# Tracing changes in a minibinder for a bacterial exonuclease domain-containing protein

The starting design is a 63-residue minibinder with three helices, modelled against a bacterial exonuclease domain-containing protein.

Starting design: MNVKGMTLEQLKEFLREKAETATDDELYEIMDEIGLQEPYFTKEELKEAFHAFVDVVEERKAR

Target: MLDSLKREYNRKHLQDEDFAFLFAESPPNEVACVSCKTTSLDIKQAEILSIAAVIVKNSKIFTSQKLELLVKPQANGLEPPQAIKQFLQFIGSRPLVGYYLEFDVAVINKYVKTLLGIILPNRQIEVSGLYYDKKQSMIPQGNIDLRFDTLLRELDLPLLSGKDDAVNKALMTAIMYLKLQHIEKL

The binder sits lightly, with one steady contact: Ile34, in its second helix, rests against the target's Leu2. All structures and effects on binding here are computed, not measured. Each trial is built on and compared with the running best, initially the starting design.

## Trial 1: E59V

The binder's Glu59, in the third helix, has no steady target contact. Does E59V leave affinity intact?

Yes, predicted affinity is about the same. The pose shifts, but valine finds no lasting partner either, and the change is not kept.

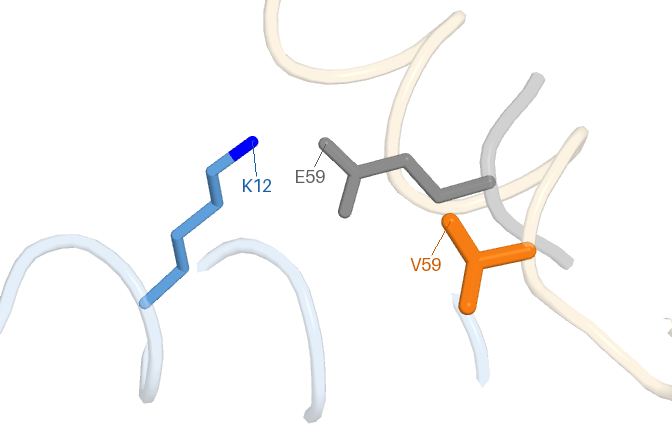
E59V near the target's Lys12, with the old side chain gray, the new one orange and target residues blue. Dashes in these pictures mark polar contacts in a single prediction; the text goes by what most predictions agree on, which may be fewer bonds.

## Trial 2: G35W

The binder's Gly35 lies in a loop, without a stable contact. Good or bad for binding: G35W?

Bad, by prediction. In a shifted pose, tryptophan meets the target's Leu2 and the binder's Lys47 meets Met1. Losing glycine's flexibility may cost more than these contacts return.

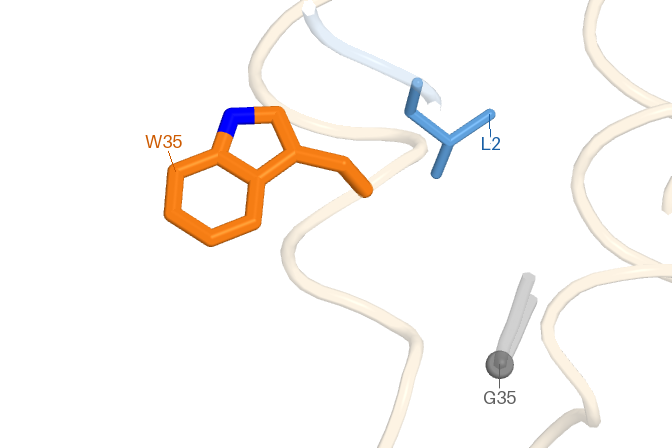
G35W and the target's Leu2, with the old binder laid onto the new pose.

## Trial 3: V57K

The binder's Val57, in the third helix, makes no lasting contact. Would V57K be a gain or a loss for binding?

A large predicted loss. No reliable pose emerges. A charged side chain may disrupt a greasy face of the helix.

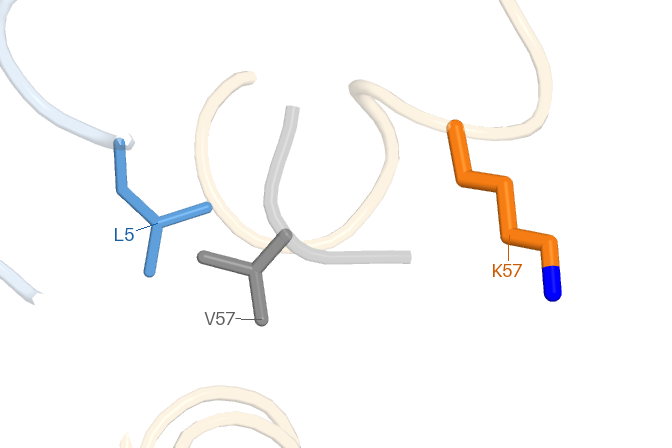
V57K and the target's Leu5, with the variant laid onto the earlier pose.

## Trial 4: G35N

If asparagine replaced the binder's Gly35, which has no steady partner, would the complex be more or less stable?

Less stable, as modelled. The pose moves, and Asn35 touches the target's Leu2 and hydrogen-bonds to Asp3. The binder's Met31 gains Lys6, while Ile34 loses Leu2. Two very different replacements both fare worse, suggesting that this loop needs glycine's backbone freedom.

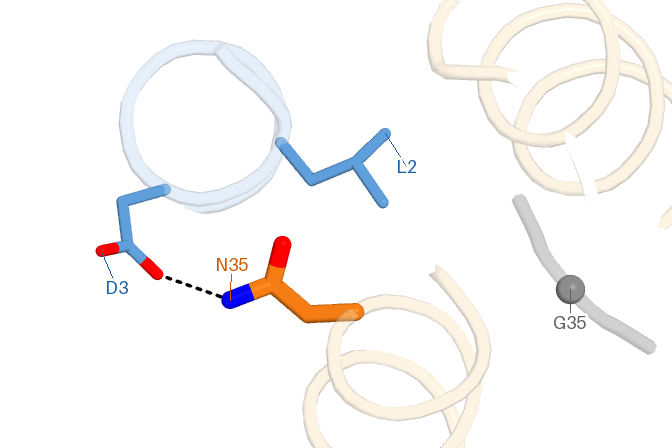
G35N with the target's Leu2 and Asp3, the old binder laid onto the new pose.

## Trial 5: A49V

The binder's Ala49, in the third helix, has no regular contact with the target. Does A49V preserve affinity?

No, predicted affinity drops. The binder shifts, and valine gains no partner. Contacts do not explain the drop, though valine's branched shape suits helices poorly.

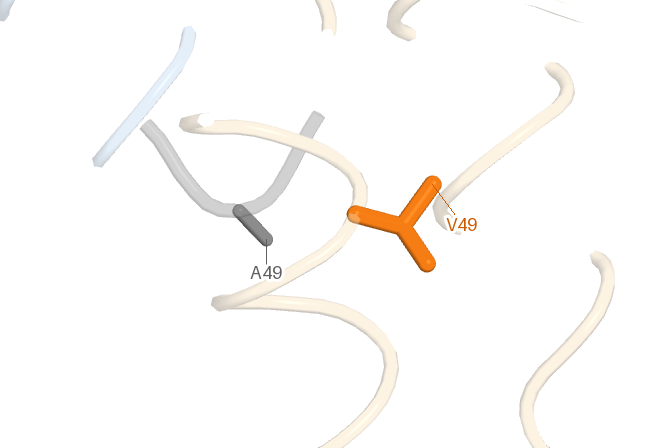
A49V, with the old binder laid onto the new pose and no target residue close enough to draw.

## Trial 6: T7F

The binder's Thr7, just before the first helix, has no steady contact. Is T7F good or bad for binding?

Very bad, by prediction. The variant cannot be placed with confidence. Threonine often caps the start of a helix with its hydroxyl, a possible role that phenylalanine cannot fill.

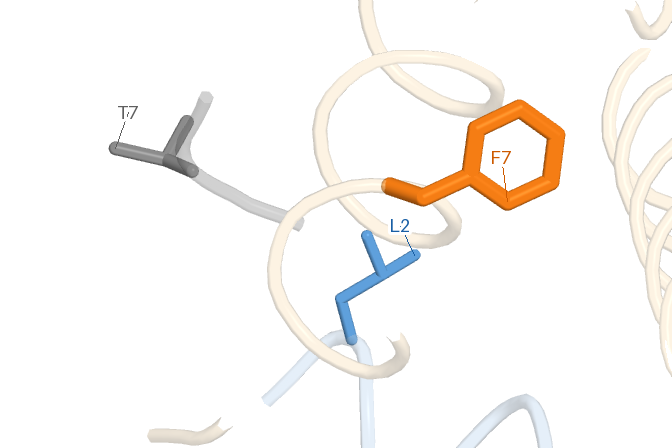
T7F and the target's Leu2, with the variant laid onto the earlier pose.

## Trial 7: M6V

The binder's Met6, in the same loop, also lacks a lasting contact. Would M6V be a gain or a loss?

A predicted loss. The pose is uncertain, so contacts offer no explanation. Methionine's longer chain may support the binder's own packing.

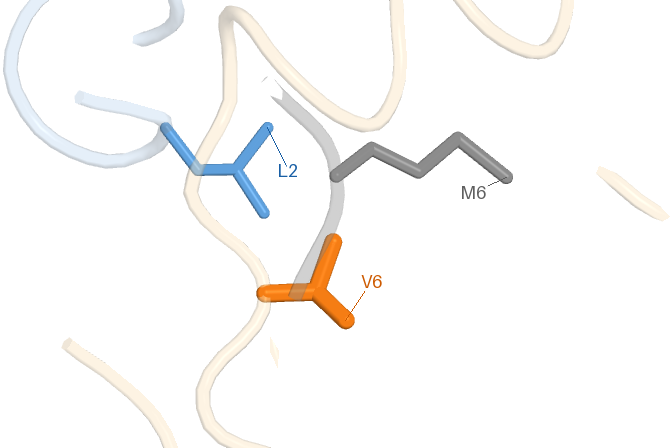
M6V and the target's Leu2, with the variant laid onto the earlier pose.

## Trial 8: F53A

The binder's Phe53, in the third helix, has no consistent target partner. With F53A, would the complex be more or less stable?

Much less stable, as computed. No dependable pose remains. Removing the large ring probably hollows out a hydrophobic surface needed for folding or docking.

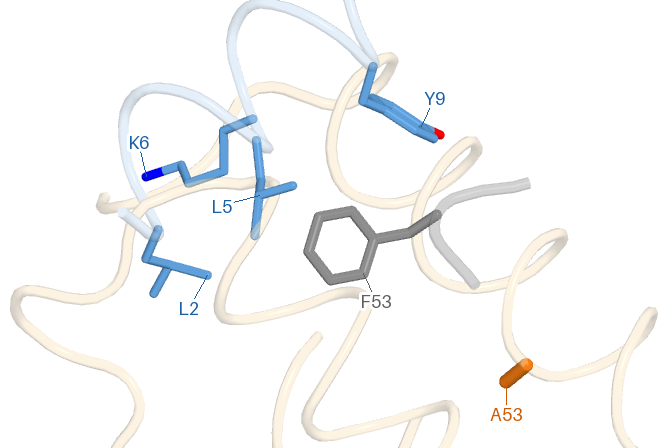
F53A with the target's Leu2, Leu5, Lys6 and Tyr9, the variant laid onto the earlier pose.

## Trial 9: A49N

The binder's Ala49 still has no steady contact. Does A49N leave affinity intact?

No, predicted affinity actually increases, and A49N enters the running best. In a shifted pose, Asn49 hydrogen-bonds to the target's Tyr9, while the binder's Lys4 meets Leu2 and Leu11 meets Met1. Valine, similar in size, cannot make that bond, so the polar amide probably matters.

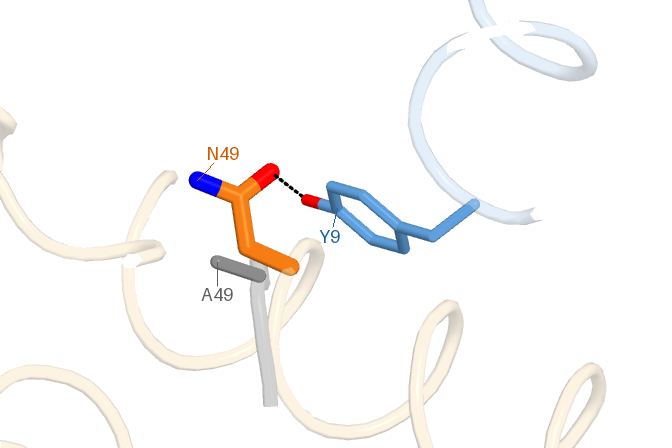
A49N beside the target's Tyr9.

## Trial 10: T7K and L8P

The binder's Thr7 and Leu8, where the first helix begins, both graze the target's Met1. Good or bad for binding: T7K with L8P?

Very bad, by prediction. No trustworthy pose is found. Lysine may remove a helix cap and proline may spoil local packing, but their effects cannot be separated.

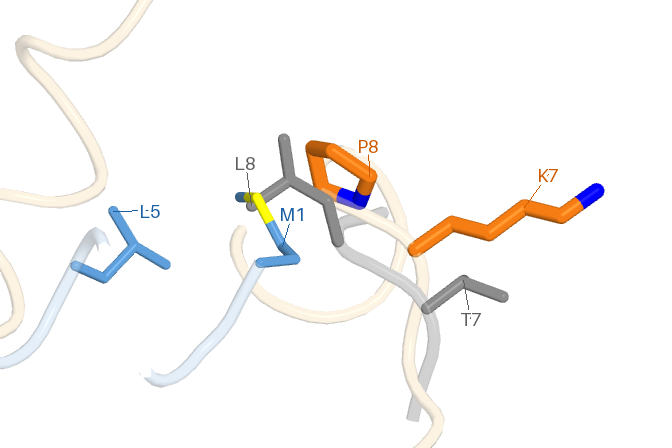
T7K and L8P near the target's Met1 and Leu5.

## Trial 11: F41M

The binder's loop residue Phe41 lies against the target's Lys113. Would F41M be a gain or a loss?

A predicted loss. Methionine holds no steady contact. A flat, rigid ring probably supports lysine's hydrocarbon stem better than a flexible chain does.

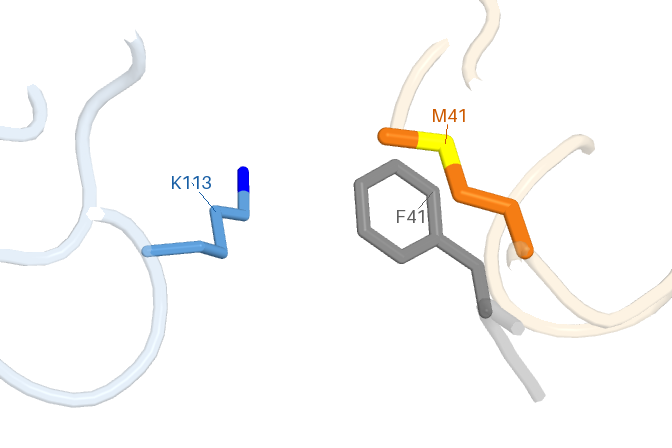
F41M beside the target's Lys113.

## Trial 12: V3L

The binder's Val3, in the opening loop, has no stable contact. If V3L went in, would the complex be more or less stable?

More stable, as modelled, and V3L is carried forward. Leu3 only brushes the target's Leu2. Elsewhere, the backbone hydrogen bond to the target's Lys6 passes from Ile34 to Gly35, and Ile34 stops packing there. The binder's Glu38 hydrogen-bonds to Asn109, and Pro39 meets Ile43. The benefit may come indirectly from this reseated loop.

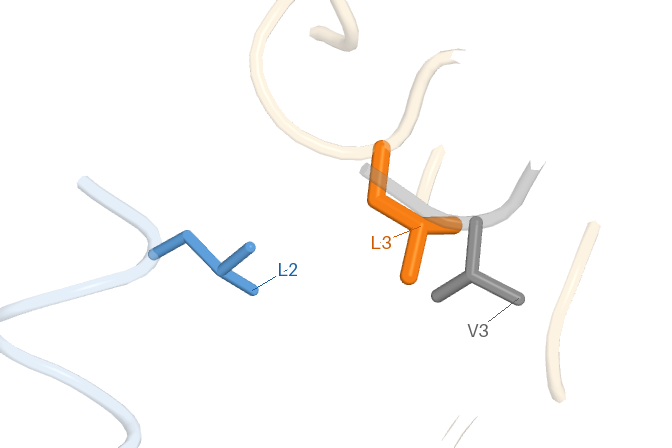
V3L beside the target's Leu2.

## Trial 13: L8W

The binder's Leu8 now rests on the target's Met1. Does L8W preserve affinity?

No, predicted affinity falls sharply. The pose becomes unreliable. Tryptophan may be too bulky for a spot that leucine fits.

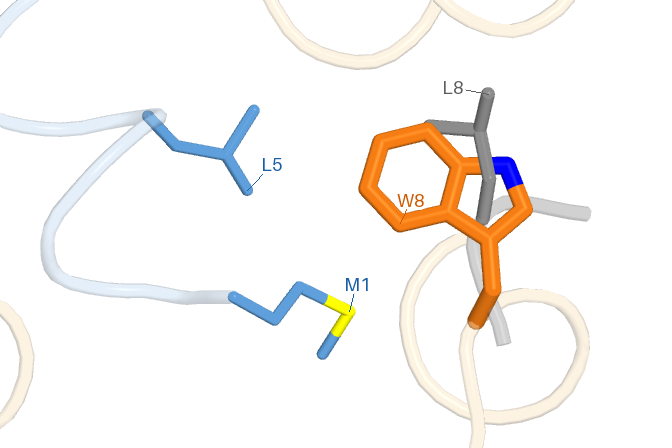
L8W near the target's Met1 and Leu5.

## Trial 14: K12L and Y40T

The binder's Lys12, in the first helix, has no steady contact. Its loop residue Tyr40 packs against the target's Ile43 and Lys110 and hydrogen-bonds to the backbone of Asn109 and Lys110. Good or bad for binding: K12L with Y40T?

Good, by prediction, and both join the running best. Leu12 has no target partner, while Thr40 lies against Lys44 and Lys110. The binder's Glu38 gains packing with Asn109 and Ile119, though its Glu59 approaches the like-charged Glu8. Threonine may let the loop settle, or leucine may firm up the fold, but neither change is tested alone.

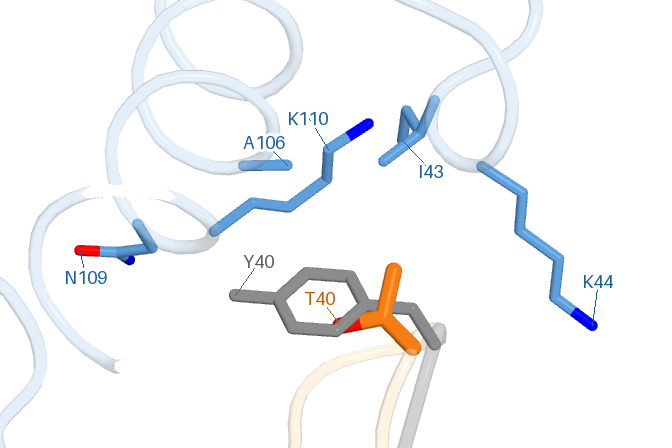
Y40T among the target's Ile43, Lys44, Ala106, Asn109 and Lys110.

## Trial 15: F41H

The binder's Phe41 still leans on the target's Lys113. Would F41H be a gain or a loss?

A large predicted loss. Histidine only skims Lys113. Together with the methionine result, this suggests a need for a ring that is also hydrophobic.

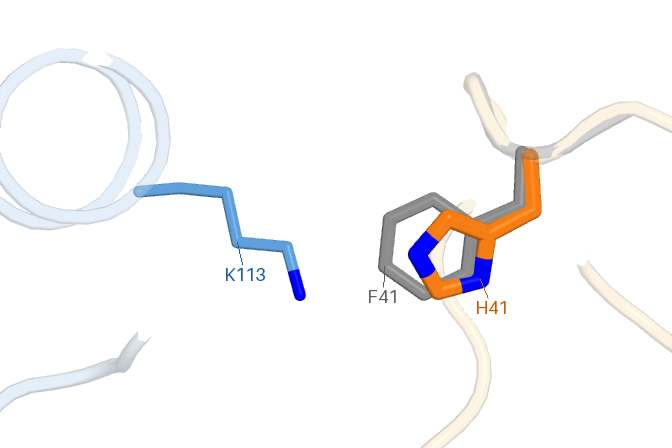
F41H and the target's Lys113, with the old binder laid onto the new pose.

## Trial 16: E38D and E59D

The binder's Glu38 packs against the target's Asn109 and Ile119. Its Glu59 forms a salt bridge with the target's Lys12 and sits near Glu8. With E38D and E59D, would the complex be more or less stable?

Much less stable, as computed. Asp59 keeps the bridge and avoids Glu8, but Asp38 has no steady partner. The binder's Pro39 and Thr40 lose their packing, although Ile34 regains Lys6. The shorter reach at 38 plausibly loosens the loop, but the paired changes leave this uncertain.

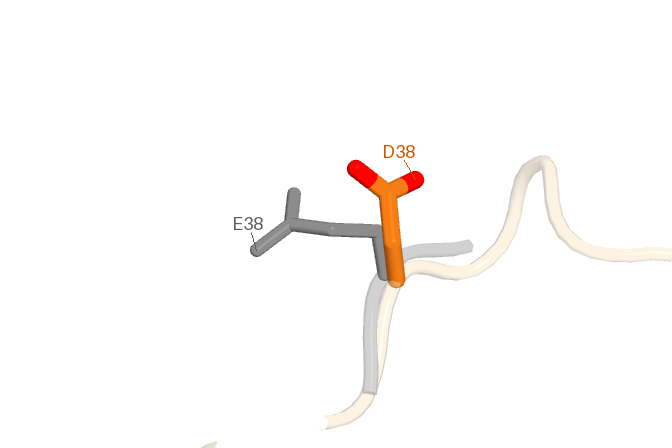
E38D, with the old binder laid onto the new pose and no target residue close enough to draw.

## What this target wants from a binder

The overall best comes from trial 14 and carries V3L, K12L, Y40T and A49N. It is predicted to bind far better than the start, with a confidently modelled interface.

Final design: MNLKGMTLEQLLEFLREKAETATDDELYEIMDEIGLQEPTFTKEELKENFHAFVDVVEERKAR

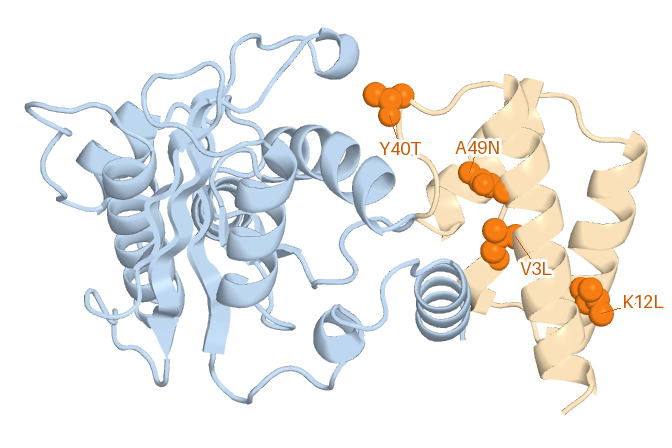
The final complex, with the target pale blue, the binder pale orange and side chains that differ from the start as orange spheres.

The predictions favor a largely hydrophobic face against the target's first helix. The binder's Phe53 and Val57 cover Leu5, while Leu36, Ala52, Phe53 and Val56 surround Tyr9, and Leu8 and Leu11 meet Met1. Polar groups complete this patch: Asn49 hydrogen-bonds to Tyr9, Gly35's backbone to Lys6, and Arg60 to Ser4. Arg60 and Arg63 pair with the target's Glu8, and Glu59 with its Lys12.

A second patch takes the binder's loop, with Glu38 on Asn109 and Ile119, Pro39 on Ile43, Thr40 on Lys44 and Lys110, and Phe41 on Lys113. Here the models favor a hydrophobic ring at 41 and, less certainly, glutamate's reach at 38 and a compact residue at 40.

The predictions also favor leucine at 3 and keeping Met6, Thr7 and Gly35. They argue against tryptophan's bulk at 8, valine at 49, a stripped-down side chain at 53 and lysine's charge at 57.